# A helical minibinder against a Magnetospirillum KaiB domain-containing protein

The starting design was a helical minibinder of 91 residues, which lay against a KaiB domain-containing protein from Magnetospirillum by way of two helices and two loops. All structures and binding effects described here were predicted by computation, and none was measured.

Target sequence: MSGKFELYVAGGAINSQTARRNLETAMARMNGGGEVEVIDVLADPKRALAAGILLTPALVRRQPKPVGMLLGTLTDHEVLLAFIRPADTP

Starting binder: MSEKEDLIRFIKKLMKKHKITYDPKISKHLQKFVEKLEETEDDEDLEDVVEEAINDMRDFARKNNLPVDVDSFKKQLERILRMFRELKKSQ

Here is the predicted structure of the unmutated complex.
Amino acid sequence: MSGKFELYVAGGAINSQTARRNLETAMARMNGGGEVEVIDVLADPKRALAAGILLTPALVRRQPKPVGMLLGTLTDHEVLLAFIRPADTP
Amino acid sequence: MSEKEDLIRFIKKLMKKHKITYDPKISKHLQKFVEKLEETEDDEDLEDVVEEAINDMRDFARKNNLPVDVDSFKKQLERILRMFRELKKSQ
Repeated sequence: MSGKFELYVAGGAINSQTARRNLETAMARMNGGGEVEVIDVLADPKRALAAGILLTPALVRRQPKPVGMLLGTLTDHEVLLAFIRPADTP
Repeated sequence: MSEKEDLIRFIKKLMKKHKITYDPKISKHLQKFVEKLEETEDDEDLEDVVEEAINDMRDFARKNNLPVDVDSFKKQLERILRMFRELKKSQ
């Protein structure tokens, strides 16, 4: 089953732009690695606080369980691919 | 309950929720911030304590080349404080 992810960013901050680009690249290489919603903590602070996000950029994996988070620019491509890989994908 | 106690409780809850996924250096630094808040008297300027914590986090991130947005951290803490203050006025 495809995963569900949330990427928390801070507007146009360079680290947030880098994380967003790296995530998009990784999702494209996985050919449908899951659903991604991007949340700008500057535009939607209540949602970011409810999710427990104090530092950005942060990628939260809601599915598959367990819930996880990667902090920073997501530059380690192998770590990112492993994090977003669907549990049942061979 | 004071604004300080509410903030401490909220931050501790966030740290427990994400403890396994935070970098150990960041987790340690956030724990130091909570300890400073716990040591602050209720009559002290909480905004000054928060500002010191933000500056400490900025220095920590710079020295350790951590790719995080410290300005967003500042804004999140300021919003939490404002939120607790508004709740108390409406009681």

From helix 1 of the binder, F10, L14, H18 and T21 together covered target L49, G52, L54, G68 and M69. Helix 4 set F73 against target L54 and L55, and I80 and M83 against target L49, while its Q76 and R79 hydrogen-bonded to the target backbone. In the binder's loops, Y22 and V68 met target L71, and D69 formed hydrogen bonds with target S16 and T56. Each mutant was made from the best design so far, the incumbent, and compared with it.

## The interface loops

Given Y22F/D69N, the binder was predicted to bind the target less well. Binder Y22 had rested on target M69 and L71, and binder D69 had bonded to target S16 and T56. The mutations removed a hydroxyl from one loop and a negative charge from the other. The mutant could not be placed reliably, and the two effects could not be separated.

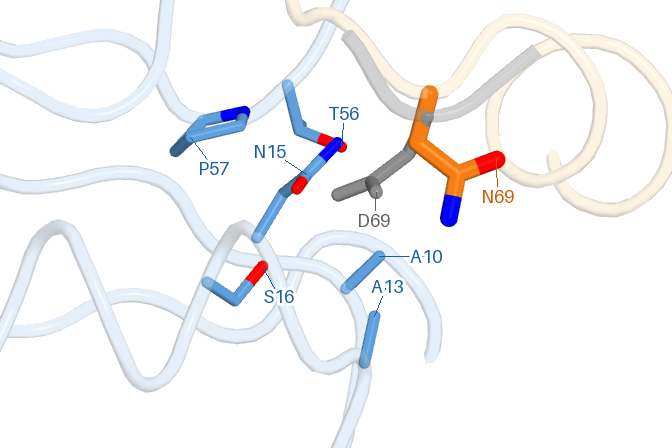
The D69N mutation near target S16 and T56, with the old side chain in gray, the new one in orange and target residues in blue. In every panel, a dashed line is a polar contact in that particular model; only those that persist from model to model count as bonds in the text.

Mutant D69N, tried alone, was also classed as lowering predicted affinity, and again no dependable pose emerged. Asparagine is nearly the size of aspartate, but it is neutral and replaces an accepting oxygen with a donating amide nitrogen. The site around target S16 and T56 therefore seemed to prefer a carboxylate, a good partner for hydroxyls and backbone NH groups.

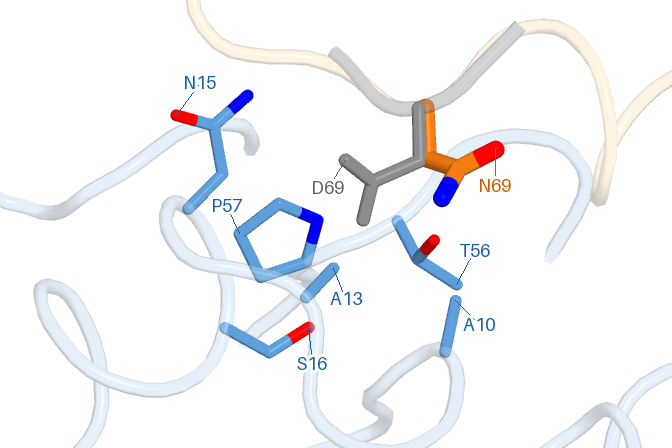
The D69N mutation among target A13, N15, S16 and T56.

## Helices and loop around the target's leucines

The computed affinity conferred by F73T/I80W roughly equalled that of the incumbent. In helix 4, threonine gave up the phenylalanine's contact with target L55, but still touched target L54 and bonded to its backbone. Tryptophan kept target L49 and also reached L54. Helix 1 gained a contact with target A51 while losing others with L54 and M69, so gains and losses may have cancelled.

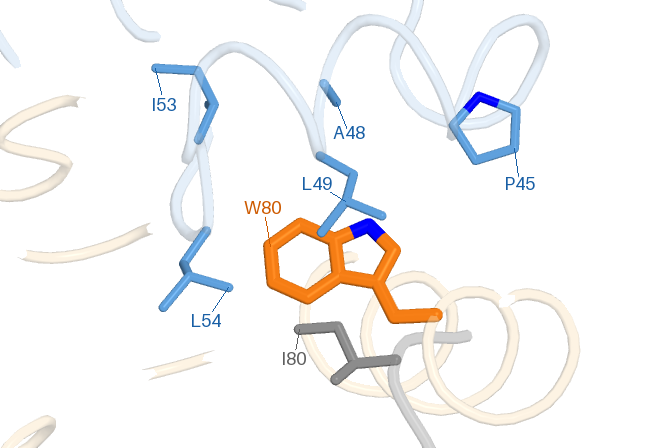
The I80W mutation beside target P45, L49 and L54.

With H18N, the binder was expected to bind about as before. The histidine, in helix 1, had lain against target G52 and M69. The smaller, polar asparagine gave no trustworthy model of the complex, which left its contacts unknown.

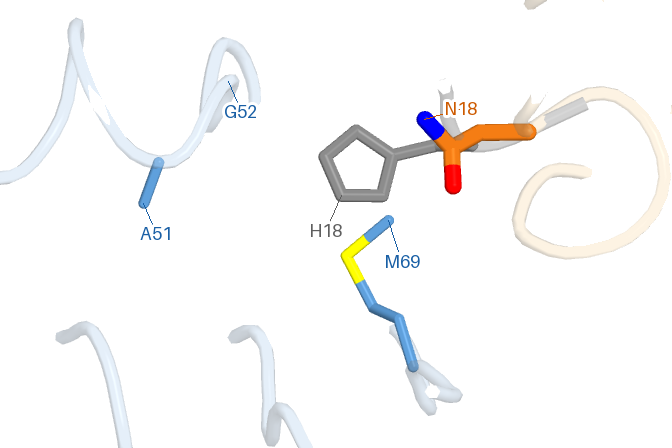
The H18N mutant laid onto the earlier design's pose, near target A51, G52 and M69.

Mutant M83W was predicted to preserve affinity. A flexible helix 4 side chain that had touched target L49 became a broad, rigid ring. The added nonpolar surface brought no evident benefit, and the pose was too uncertain to show why.

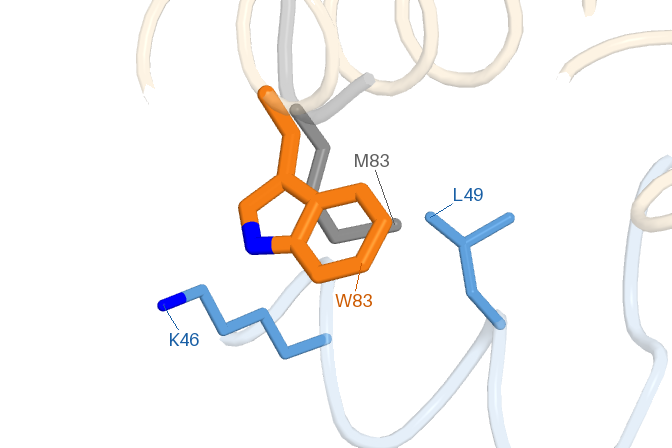
The M83W mutation beside target K46 and L49.

The modelled affinity conferred by F73L matched the incumbent's. Leucine met target L54 and L55 just as phenylalanine had, suggesting that these aliphatic residues did not need an aromatic partner. Along helix 4, binder Q76 gained a contact with target L54, and binder F84 replaced I80 against target L49.

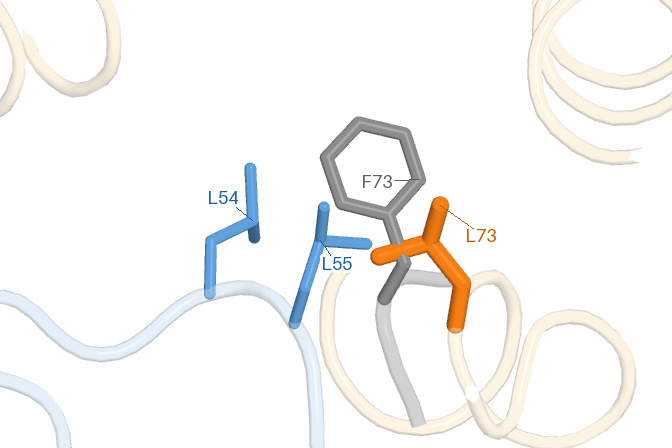
The F73L mutation against target L54 and L55.

A binder carrying Y22G was predicted to bind much like the incumbent. Glycine removed the entire loop side chain that had covered target M69 and L71. That packing may have contributed little, although the lack of a reliable pose made the inference tentative.

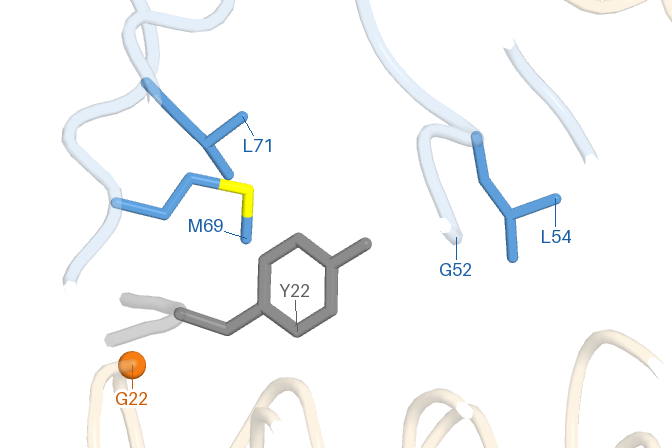
The Y22G mutation near target G52, L54, M69 and L71.

Mutant L14V was computed to be affinity-preserving. The shorter, branched valine kept this helix 1 position in touch with target G52 and L54, and binder F10 gained a contact with target L54. The site apparently accepted a smaller nonpolar residue, but the mutant did not displace the starting design.

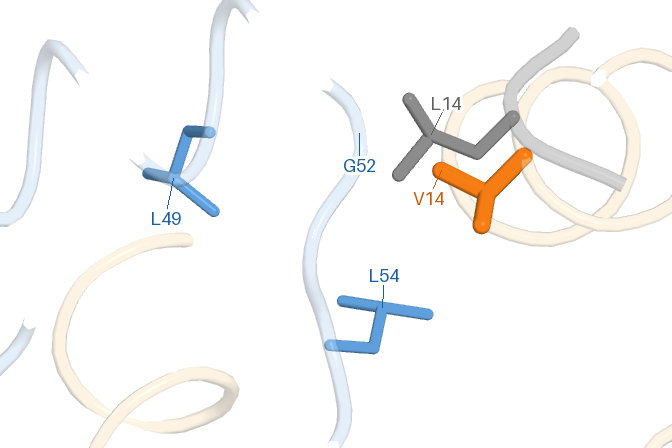
The L14V mutation near target L49, G52 and L54.

The predicted affinity with I26L was level with the incumbent's. This helix 2 isoleucine had only grazed target L55 and L71, so an exchange for its isomer plausibly put little at stake. The leucine's own contacts could not be established.

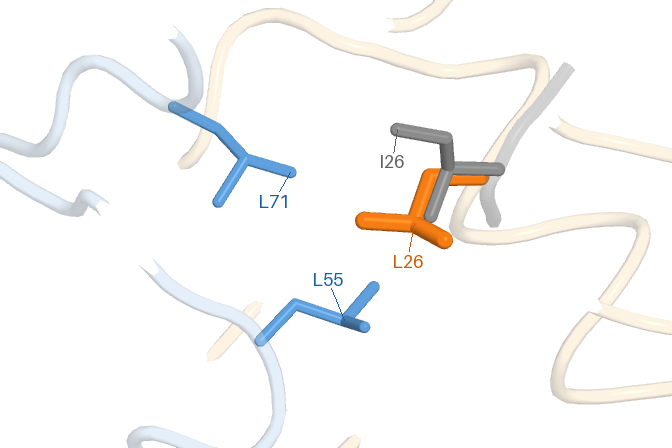
The I26L mutation near target L55 and L71.

Given F73M, the binder was predicted to bind better, and this mutant became the incumbent. Phenylalanine had touched target L54 and L55, whereas methionine here touched only L54. Binder H18 also lost target M69, and binder Y22 lost target L71, so the contacts did not explain the gain. A flexible, unbranched side chain may simply have fitted more comfortably than phenylalanine or leucine.

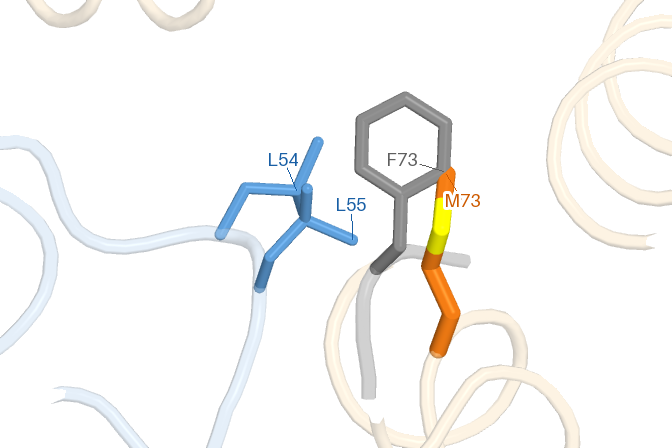
The F73M mutation beside target L54 and L55.

Mutant L14V, now built on F73M, was predicted to enhance affinity greatly and was carried forward. Valine again preserved the contacts with target G52 and L54. This time the adjacent binder K13 gained hydrogen bonds to the backbone of target L49 and A50 and leaned on A50, while binder I26 lost target L55. The shorter side chain perhaps let helix 1 settle differently. Since the same mutation had been neutral earlier, its benefit appeared to depend on binder M73.

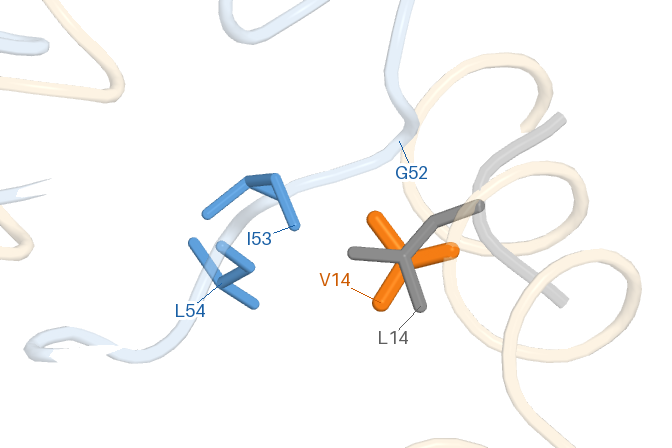
The L14V mutation beside target G52, I53 and L54.

The computed affinity conferred by M73H fell far below the incumbent's. In that design, the methionine lay against both target L54 and L55; the mutant had no credible pose. A polar imidazole was probably costly to bury against two leucines. Threonine had been tolerated here alongside I80W, but it was smaller and had found a backbone hydrogen bond.

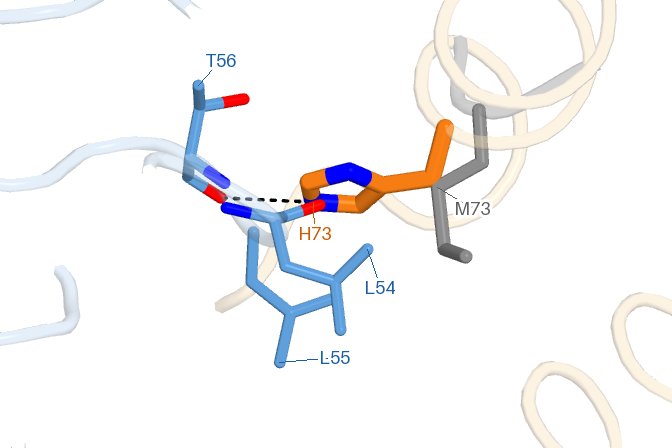
The M73H mutation near target L54, L55 and T56.

With Q76E/L77W, the binder was expected to bind far less well. Both helix 4 residues had contacted target L54, and binder Q76 had also touched target V41 and bonded to the backbone of target I53. Glutamate brought a charge and lacked the amide's donor, while tryptophan may have crowded the interface. With no reliable pose and no single mutants, neither could be assigned the loss.

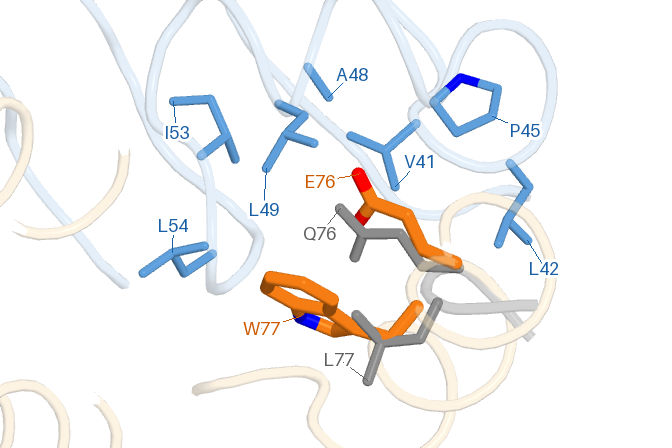
The Q76E/L77W mutations among target V41, L42, I53 and L54.

## The flanks of the leucine patch

Mutant T21Y was predicted to be affinity-enhancing and became the incumbent. Threonine, at the end of helix 1, had touched only target M69 in the preceding design. Tyrosine lay across target G68 and M69 and bonded to the backbone of target V67, while binder I26 regained target L55. Glycine leaves a strand's backbone exposed, which probably suited a flat ring with a hydroxyl at its tip.

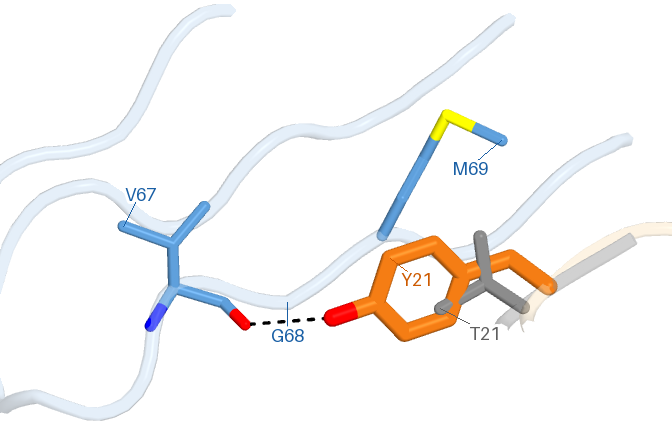
The T21Y mutation along target V67, G68 and M69.

The modelled affinity conferred by P67G/Q76L was about equal to the incumbent's, and the pair was set aside. The loop proline had rested on target T73, whereas glycine only brushed that region. Leucine lost the glutamine's bond to the backbone of target I53, kept target V41 and L54, and added P45 and A48. Binder Y22 and I26 both lost target L55. The new nonpolar packing may have offset these losses.

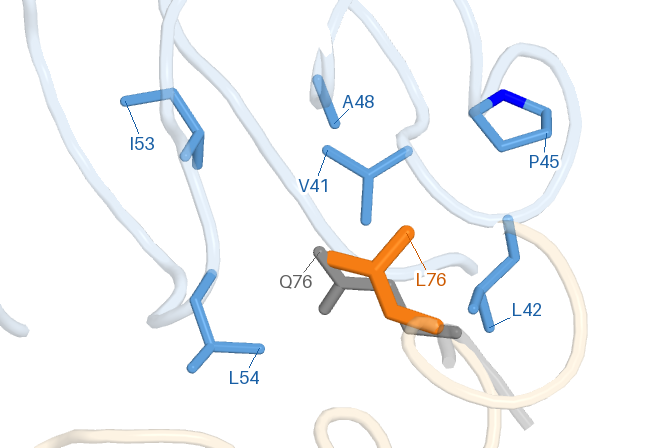
The Q76L mutation among target V41, P45, A48, I53 and L54.

Given L30V, the binder was predicted to bind much more weakly. The helix 2 leucine had scarcely reached target L54, and valine made no consistent target contact. Elsewhere, binder V68 gained target L55, but binder K13 lost its bonds to the backbone of target L49 and A50 and its packing against A50. The effect was probably indirect: leucine may have supported the binder's helices in a way that the shorter valine, a poorer helix former, could not.

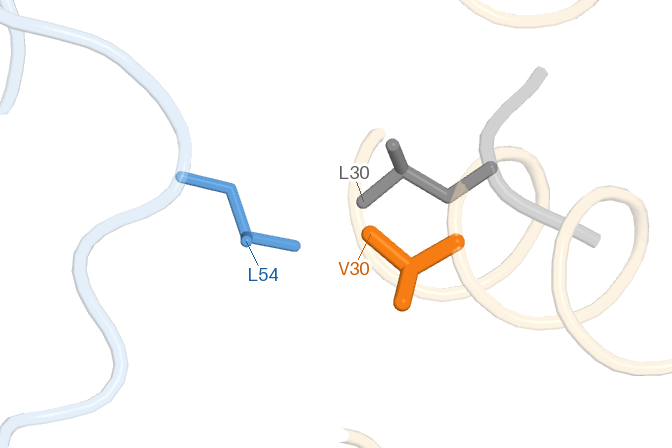
The L30V mutation near target L54.

Mutant H18N/P67G was computed to enhance affinity and was adopted. Asparagine kept the histidine's bonds to the backbone of target A51 and G52 and its contact with target M69, but no longer pressed against G52 and I53. Glycine again loosened the loop's contact with target T73. Binder K13 traded its backbone bonds for packing against target L49, and binder F10 lost target G52. These contacts did not readily explain the gain. Both mutations had appeared in neutral mutants, and neither was tried alone on this incumbent, so the credit belonged to the pair.

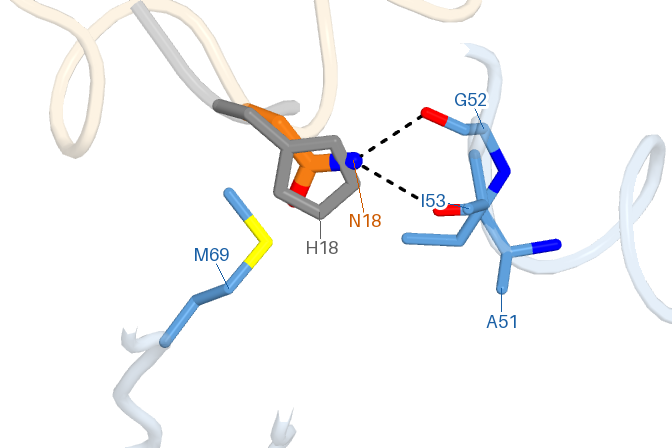
The H18N mutation beside target A51, G52, I53 and M69.

## The interface as a whole

This last mutant was the best design overall. It carried L14V/H18N/T21Y/P67G/F73M, had a confidently modelled interface, and was predicted to bind far better than the starting design.

Final binder: MSEKEDLIRFIKKVMKKNKIYYDPKISKHLQKFVEKLEETEDDEDLEDVVEEAINDMRDFARKNNLGVDVDSMKKQLERILRMFRELKKSQ

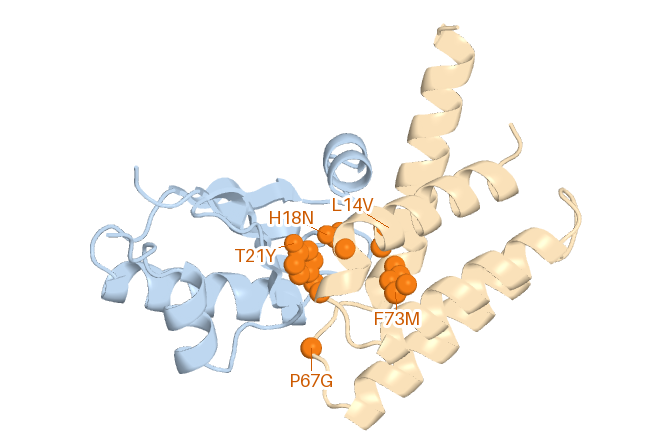
The final complex, with the target in pale blue, the binder in pale orange and the side chains that differ from the start as orange spheres.

The predictions favored a nonpolar cover for target L49, L54 and L55, supplied by binder F10, V14, I26, M73, L77, M83 and F84. Fit seemed to matter more than bulk: methionine did best at binder position 73, valine helped at 14 once that methionine was present, and no mutant with an added tryptophan improved. Around this patch, the favored binder offered hydrogen bonds, many to the target backbone. Its D69 carboxylate met target N15, S16 and T56, its Y21 ring reached target V67, and its N18 amide, adopted together with G67, met target A51 and G52.

The changes to avoid in the binder, by these predictions, were replacing D69 with its neutral amide, placing histidine at 73, combining glutamate at 76 with tryptophan at 77, and shortening L30, which appeared to support an interface that it hardly touched.